Student: The target is a YlbF family regulator from Phycisphaerae: MQGIENLLDQARRLGQSIAQNERVQAFFAARDAVHHDPSAQALLKDYMSHVDKLRGLEAGGKPIEVADKHRLGELEQAMAHNDPLKDLMRTQADYVELMTRVNQALEACLGGGEAAA

The starting antibody Fv is: VH: DVQLQESGPSLVKPSQTLSLTCSVTGDSVTSDDWSWIRKFPGNRLEYMGYVRDSGSTVYNPSLKSRISITRDTSKNQYYLDLNSVTTEDTATYYCANVGGQYWGQGTLVTVSA VL: DIVLTQSPATLSVTPGNSVSLSCRASQSVRPYLHWYQQKSHESPRLLIKFRKTLESGIPSRFSGSGSGTDFTLSINSVETEDFGMYFCQQTGSSPYTFGGGTKLEIK

Co-folded model of the target and the binder:
């Protein structure tokens, strides 16, 4: 029978391996770049705020207006032309894919998880 | 509107600790990430490290055992401590936000017996 | 550590002419390459962030280009206030590093 401390040691070792992965390092660098750039940070906040507004309308059964769709398109275009945000979007997708695969591997050993993609 | 100013000794003896202060005005020390950068004789710049708005730190590995960056939110200041200095630590020391928009004027610190 | 190699070390130019300064990284820094100017007895001044984005208040005669490992700062029609040191900096990998600098001087 292994103690909880042995499980935590193994979890820390896995975490260290994940932190050294190139995808993870690239994602952390992109996140830091946005954090240190006021214009990128402001644009990201505007985008997230608008997405939250649209999610609220959908959850409340309210229609999304043409002006709301146009605003979303403008924000997406601005983000695509912002180098740190463009890099954040790309590296985040790679990071999420990696972590999905790590989680699936863990679940496979526990007999619970099924690979979805 | 944001201004940074370094202060501290201009002369430090070998083996002592170099301690510098950066005073921040026009913004809160908790609203940005704040760094120390030094310029050696011969125009070589070295990024020493920074403190995040969360309070956690990132240090250049070449200085890891000797460097400490801290802050005092009530005084709106952040600090550099560099232990066990040698003459090779003689440089002009700058405080700056990590994004590079705001810099202090720099302070020359000479390490000499 | 990522090494940034700037060339030439010194560039002599007559005001009114255009110049290009090179910065090469030992490995990719993606878009995380920035340019600073430093005149004698002054602090560094951010000119270009993320390879090509001009910082607020910087004259449009400055421009940046490049990607990955090879980056260029261009100054179109150099003015007398442009003389001084120019440094590139990368923030794509920890620790952040600077290039050795290019001195722009009057011919």
């Amino acid at each position: 029978m292994q103690g909880i401390e042995n499980l935590l040691d193994q979890a820390r070792r896995l975490g260290q391996s994940i932190a050294q992965n190139e995808r993870v390092q690239a994602f952390f660098a992109a996140r830091d770049a946005v954090h240190h750039d006021p214009s990128a940070q402001a644009l990201l906040k505007d985008y997230m705020s608008h997405v939250d507004k649209l999610r609220g309308l959908e959850a409340g059964g309210k229609p999304i207006e043409v002006a709301d769709k146009h605003r979303l398109g403008e924000l997406e275009q601005a983000m695509a032309h912002n180098d740190p945000l463009k890099d954040l979007m790309r590296t985040q997708a790679d990071y999420v894919e990696l972590m999905t695969r790590v989680n699936q591997a863990l679940e496979a050993c526990l007999g619970g998880g099924e690979a979805a993609a | 509107d944001v201004q940074l100013q370094e202060s501290g000794p201009s002369l430090v003896k070998p083996s002592q600790t170099l301690s510098l202060t950066c005073s921040v005005t026009g913004d809160s020390v908790t609203s940005d990430d704040w760094s120390w950068i030094r310029k050696f004789p011969g125009n070589r710049l070295e990024y020493m490290g920074y403190v995040r708005d969360s309070g956690s730190t990132v240090y250049n590995p070449s200085l890891k055992s000797r460097i400490s960056i801290t802050r005092d939110t009530s005084k709106n200041q952040y600090y550099l401590d560099l232990n066990s200095v040698t003459t090779e630590d003689t440089a002009t020391y700058y405080c700056a936000n990590v994004g590079g928009q705001y810099w202090g004027q720099g302070t020359l610190v000479t390490v000499s017996a | 550590d990522i090494v940034l190699t700037q060339s030439p070390a010194t560039l002599s130019v007559t005001p009114g002419n255009s110049v290009s300064l090179s910065c090469r990284a030992s490995q990719s820094v993606r878009p995380y390459l920035h340019w600073y100017q430093q005149k004698s007895h002054e602090s560094p001044r951010l000119l270009i962030k993320f390879r090509k984005t001009l910082e607020s208040g910087i004259p449009s005669r400055f421009s940046g280009s490049g990607s990955g490992t090879d980056f260029t700062l261009s100054i179109n029609s150099v003015e007398t206030e442009d003389f001084g040191m120019y440094f590139c900096q990368q923030t794509g990998s920890s620790p952040y590093t600077f290039g050795g600098g290019t001195k722009l001087e009057i011919k």

How does it sit?

Tutor: Every structure here is a computer prediction, and every outcome is calculated from its interface rather than measured. H: and L: mark heavy and light chain residues, unprefixed residues are the target's, and numbering runs sequentially along each chain.

The antibody covers a largely helical, aspartate-rich surface. H:Asp33 hydrogen-bonds to His35 and His36, H:Asp53 bonds to His35, and H:Val98 rests against His36. L:Tyr32 and L:Phe50 lie over Ala33, while L:Arg30, L:Lys49 and L:Arg51 form salt bridges with Asp87, Asp37 and Asp83, respectively.

Student: What does L:Lys52His do in CDR-L2?

Tutor: It is predicted to diminish binding. The lysine only grazes Asp83, yet the mutant cannot be placed reliably. Mostly uncharged histidine may forfeit attraction to that acidic patch.

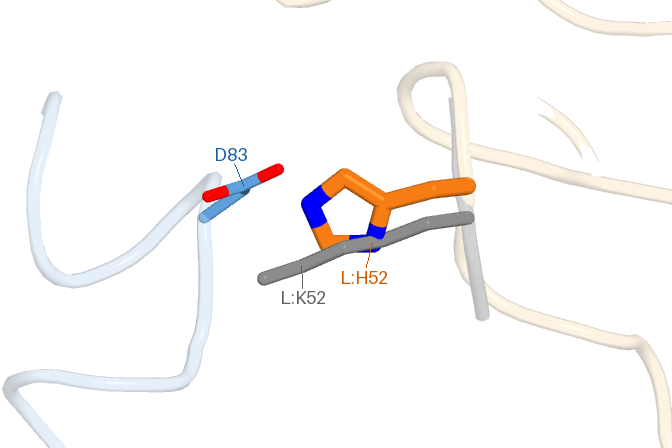
L:Lys52His beside Asp83, with the old side chain gray, the new one orange and the target blue. Dashes in these pictures mark polar contacts in a single prediction; the discussion ignores those that don't recur across predictions.

Student: And L:Pro31Ala in CDR-L1 with L:Tyr96Ile in CDR-L3?

Tutor: That pair comes out far behind the start in the prediction. The proline sits against Asp83 and the tyrosine brushes His36. Both might help shape their loops, but without a dependable mutant pose, the cause stays open.

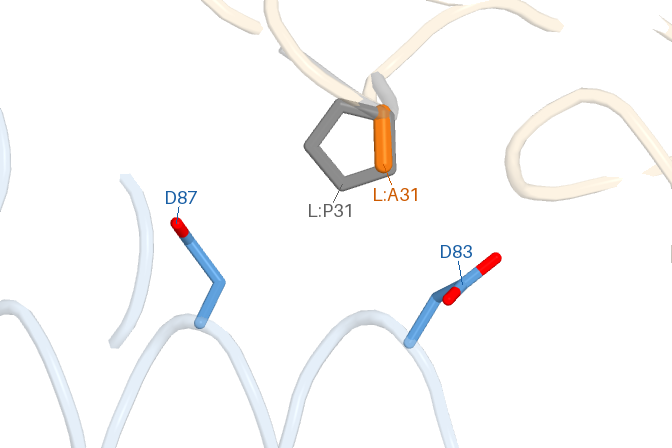
L:Pro31Ala overlaid on the earlier pose, near Asp83 and Asp87.

Student: What about H:Asp33Gly in CDR-H1 and H:Val98Gly in CDR-H3?

Tutor: This mutant is expected to be a weaker binder. Its placement is uncertain, but glycines cannot supply the aspartate's hydrogen bonds to His35 and His36 or the valine's packing against His36. They may also loosen the loops.

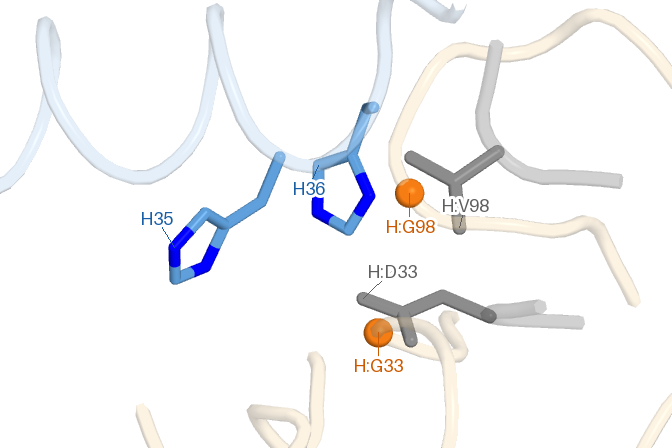
H:Asp33Gly and H:Val98Gly with His35 and His36.

Student: How does L:Ser94Arg in CDR-L3 fare?

Tutor: It is predicted to bind more tightly and becomes the best design so far. Serine makes no lasting contact, whereas the long, positive arginine reaches Asp32. That new salt bridge probably explains the gain.

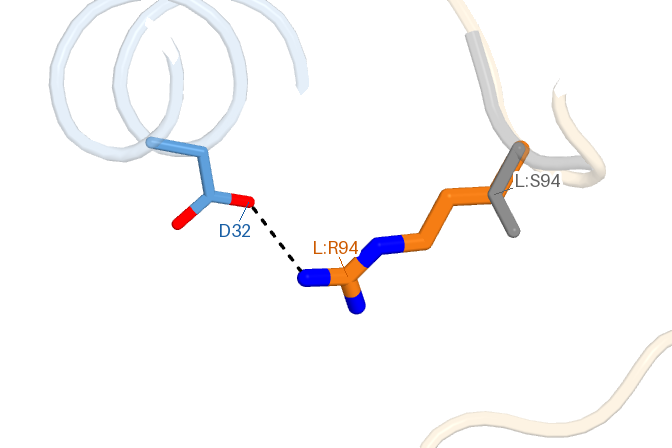
L:Ser94Arg next to Asp32.

Student: On that background, what does L:Tyr32Lys in CDR-L1 do?

Tutor: It is predicted to be strongly deleterious. The tyrosine covers Ala30, Ala33 and Asp87 and hydrogen-bonds to the aspartate. With lysine, no convincing pose emerges, suggesting that these small alanines need a broad ring over them, despite the nearby acid.

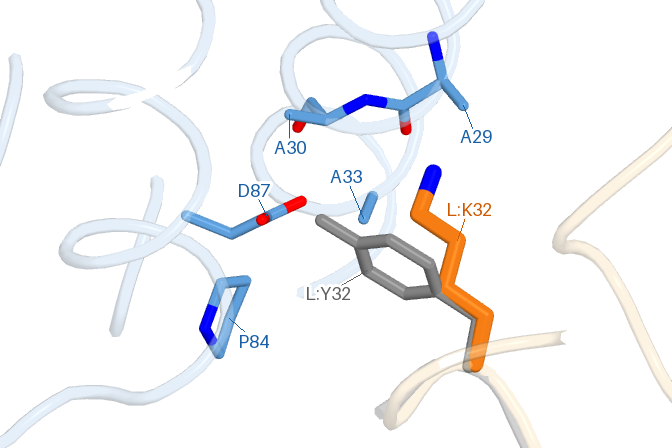
L:Tyr32Lys overlaid on the earlier pose, near Ala30, Ala33 and Asp87.

Student: And H:Val98Ala with L:Ser93Leu, in the CDR3 loops?

Tutor: Together they are predicted to boost binding, and both join L:Arg94 in the best design so far. Alanine keeps the His36 contact, leucine packs against Gln25 where serine had no stable partner, and H:Tyr50 gains a hydrogen bond to Asp32. Leucine's added surface may help, but neither substitution is tested alone.

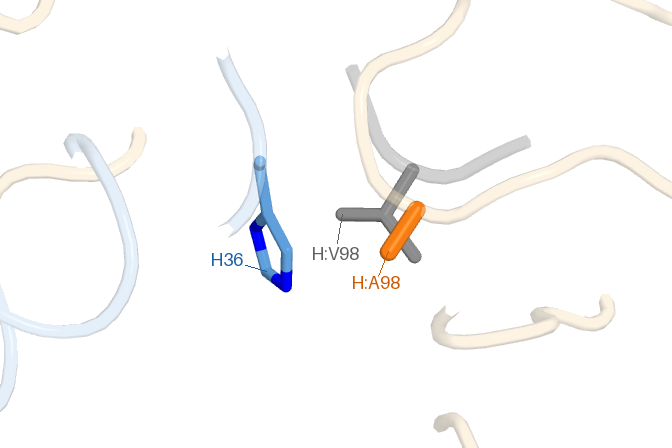
H:Val98Ala beside His36.

Student: What happens with L:Arg94Glu and L:Tyr96Asp?

Tutor: The mutant is predicted to bind much more weakly. The arginine pairs with Asp32, though close to positive Arg31, and the tyrosine skims Asp32 and His36. The new arrangement is unresolved, but Asp32 would plausibly repel both acids.

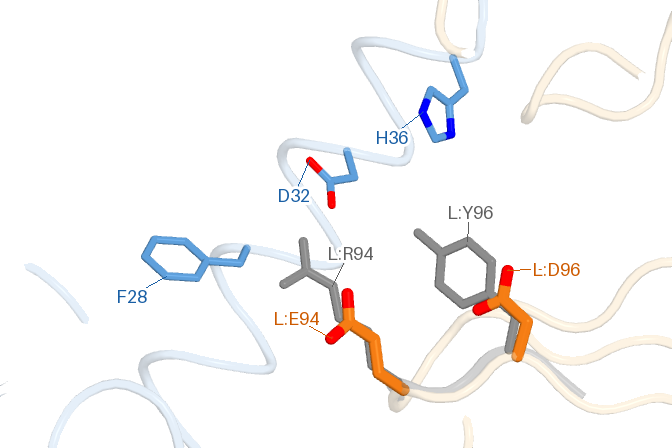
L:Arg94Glu and L:Tyr96Asp with Phe28, Asp32 and His36.

Student: And L:Leu93Ser with L:Arg94His?

Tutor: They come out behind in the prediction. Serine gives up Gln25, and histidine, shorter and mostly neutral, only brushes Asp32 in place of the salt bridge. CDR-L1 also loses some packing on Pro84 and Asp87. A new contact between H:Gln101 and Pro38 apparently cannot compensate.

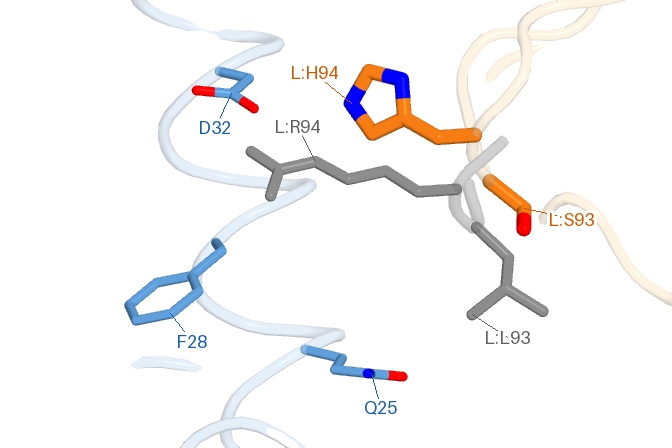
L:Leu93Ser and L:Arg94His with Gln25, Phe28 and Asp32.

Student: What about L:Thr91Asn and L:Leu93Asn in the same loop?

Tutor: These are predicted to diminish binding sharply. Threonine lightly touches Ala29 and leucine leans on Gln25. Polar asparagines may serve those spots poorly, though there is no trustworthy pose to show it.

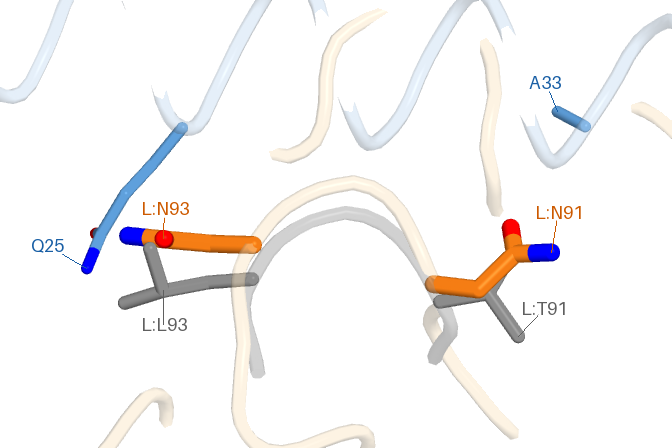
L:Thr91Asn and L:Leu93Asn with Gln25 and Ala33.

Student: How does L:Pro31Tyr do?

Tutor: It is predicted to be about neutral, so proline stays. The position's packing shifts from Asp83 to Asp87, while L:Arg30 stops packing against Asp87. That looks like an even exchange.

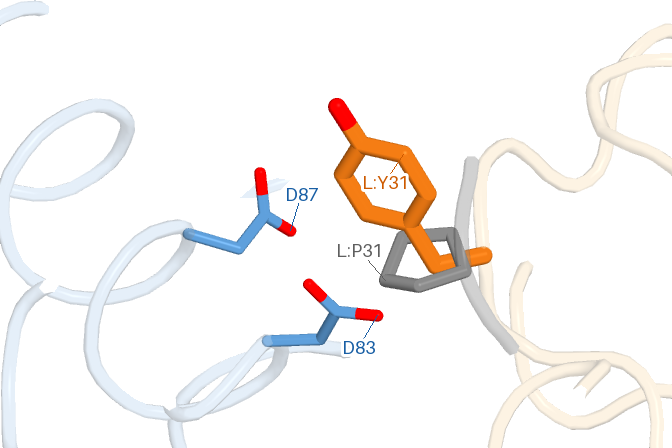
L:Pro31Tyr near Asp83 and Asp87.

Student: And H:Gln101Ile in CDR-H3 with L:Tyr32Phe?

Tutor: They come out roughly level in the prediction and are not kept. Isoleucine drops faint contacts with His36 and Pro38. Phenylalanine loses the Asp87 hydrogen bond but still covers Ala30, Ala33, Pro84 and Asp87, and L:Pro31 now meets Asp87 too. The ring therefore seems more important than its hydroxyl.

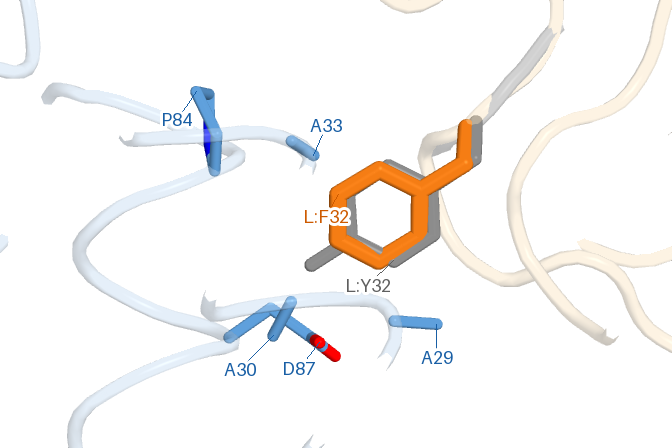
L:Tyr32Phe with Ala30, Ala33, Pro84 and Asp87.

Student: What do H:Arg52Lys and H:Asp53Ala do in CDR-H2?

Tutor: Predicted binding hardly changes, and neither is carried forward. The arginine lies near Arg31 and the aspartate bonds to His35, while neither replacement holds a contact. Relief from like-charge repulsion may offset the lost bond.

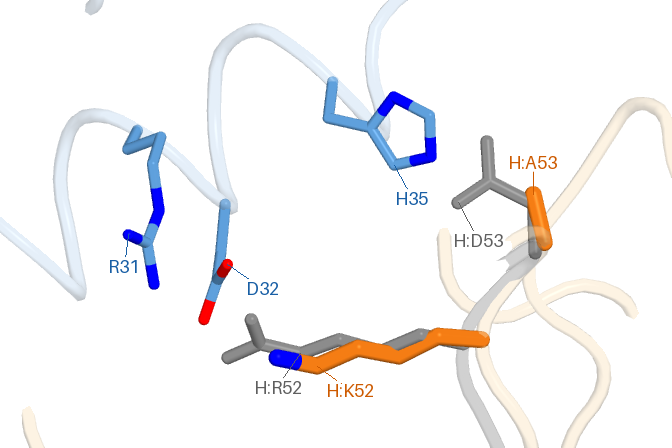
H:Arg52Lys and H:Asp53Ala with Arg31, Asp32 and His35.

Student: What about H:Ala98Leu with L:Arg30Met in CDR-L1?

Tutor: This is expected to be a far weaker binder. The alanine fits against His36, and the arginine both bonds to the Ala26 backbone and pairs with Asp87. No reliable pose remains. Leucine might crowd His36, and uncharged methionine cannot reproduce arginine's polar links.

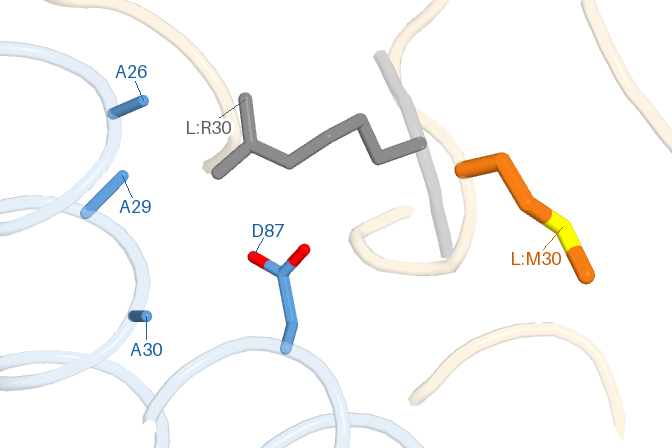
L:Arg30Met overlaid on the earlier pose, near Ala26 and Asp87.

Student: And L:Arg30Met with L:Tyr32Arg?

Tutor: The prediction puts it far behind. Both original residues connect the alanine-rich helix to Asp87, and the mutant has no settled placement. As with lysine, a positive charge seems a poor replacement for the ring, although methionine may share the blame.

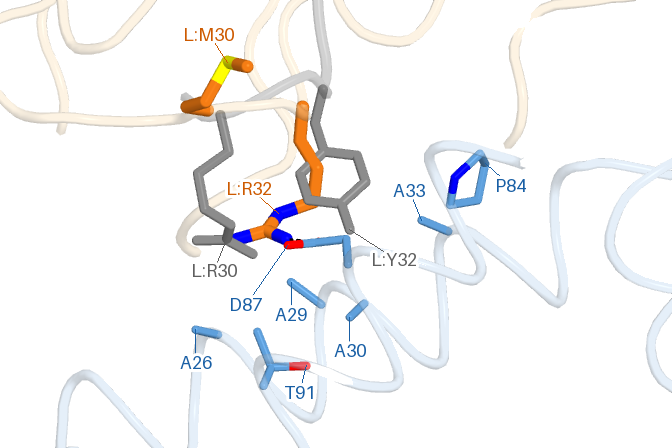
L:Arg30Met and L:Tyr32Arg with Ala26, Ala30, Ala33 and Asp87.

Student: How about L:Arg30Leu with L:Tyr96His?

Tutor: The pair is predicted to be deleterious. Leucine keeps none of arginine's hold on Ala26 and Asp87, and histidine loses tyrosine's light touch on Asp32 and His36. L:Tyr32 also leaves Pro84, and L:Arg51 loses its Asp83 salt bridge. Reduced charge pairing is a plausible cause.

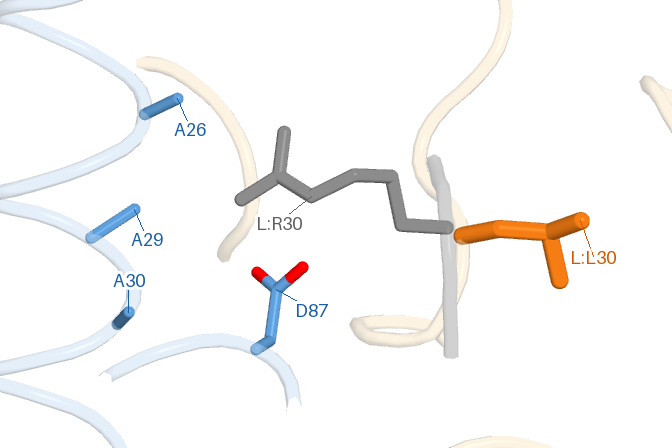
L:Arg30Leu near Ala26 and Asp87.

Student: What follows from H:Gly100Met in CDR-H3 with L:Pro31Phe?

Tutor: This mutant comes out ahead in the prediction and becomes the best design so far. Phenylalanine spreads across Asp83, Pro84 and Asp87, where proline met only Asp83. Neither glycine nor methionine steadily engages the target. L:Tyr32 trades Pro84 for Ala29, H:Tyr50 loses its Asp32 bond, and L:Arg30 loses its Asp87 packing. The broader coverage may help, but tyrosine here was neutral, and methionine could act indirectly.

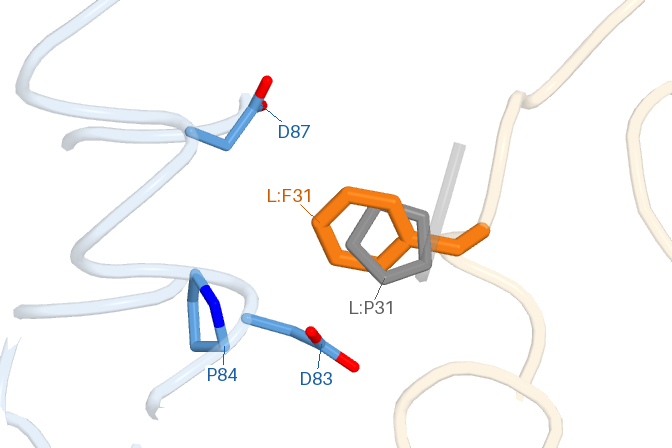
L:Pro31Phe with Asp83, Pro84 and Asp87.

Student: From there, what does L:Thr53Gln in CDR-L2 do?

Tutor: It is predicted to be essentially neutral, so threonine remains. Threonine has no regular partner, and the longer glutamine just reaches Asp83 and Pro84, probably too lightly to matter.

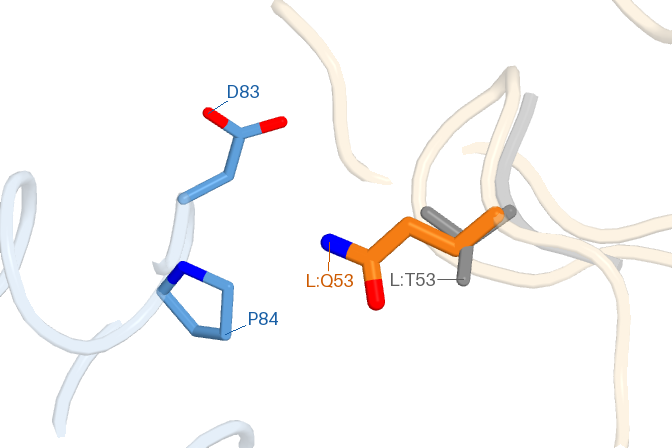
L:Thr53Gln near Asp83 and Pro84.

Student: And H:Tyr50Glu in CDR-H2?

Tutor: It is expected to bind about as well and is not kept. Tyrosine's packing against His36 dwindles to a graze, while H:Arg52 gains a salt bridge to Asp32 and L:Arg94 no longer sits close to Arg31. Better electrostatics may balance the lost packing.

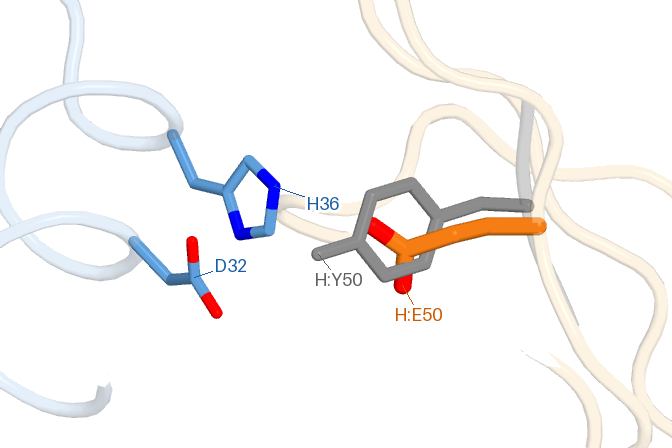
H:Tyr50Glu with Asp32 and His36.

Student: Which design is best overall?

Tutor: The one carrying H:Val98Ala, H:Gly100Met, L:Pro31Phe, L:Ser93Leu and L:Ser94Arg. It is predicted to bind much more tightly than the start, with moderate confidence in the modelled interface.

Its sequence is: VH: DVQLQESGPSLVKPSQTLSLTCSVTGDSVTSDDWSWIRKFPGNRLEYMGYVRDSGSTVYNPSLKSRISITRDTSKNQYYLDLNSVTTEDTATYYCANAGMQYWGQGTLVTVSA VL: DIVLTQSPATLSVTPGNSVSLSCRASQSVRFYLHWYQQKSHESPRLLIKFRKTLESGIPSRFSGSGSGTDFTLSINSVETEDFGMYFCQQTGLRPYTFGGGTKLEIK

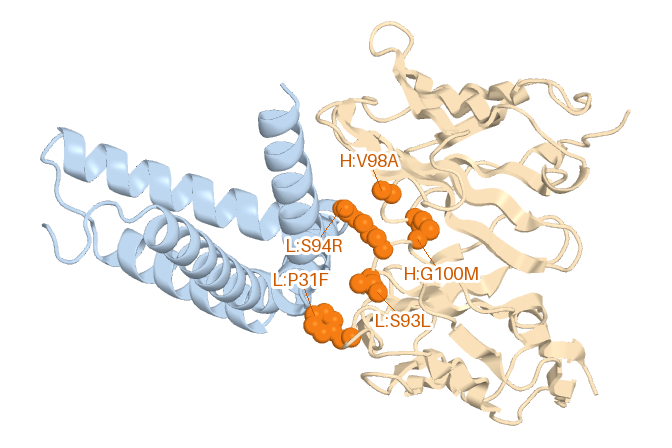
The whole final complex, with the target pale blue, the binder pale orange and side chains that differ from the start as orange spheres.

Student: So what does this target want from a binder?

Tutor: The predictions favor aromatic packing flanked by positive charges that reach the aspartates. That means tyrosine or phenylalanine at L:32 over the helix alanines, and L:Arg94 for Asp32. L:Arg30 also looks worth keeping for Asp87 and the Ala26 backbone, though it is only replaced alongside other substitutions. L:Phe31 and L:Leu93 add packing, each within a favorable pair, while L:Lys49 and L:Phe50 keep their contacts but are untested.

On the heavy chain, they favor H:Asp33 bonding to His35 and His36, with compact H:Ala98 alongside, again on paired evidence. CDR-H2 appears more tolerant. They disfavor a positive side chain in place of the L:32 ring, acids together at L:94 and L:96, and glycines together at H:33 and H:98.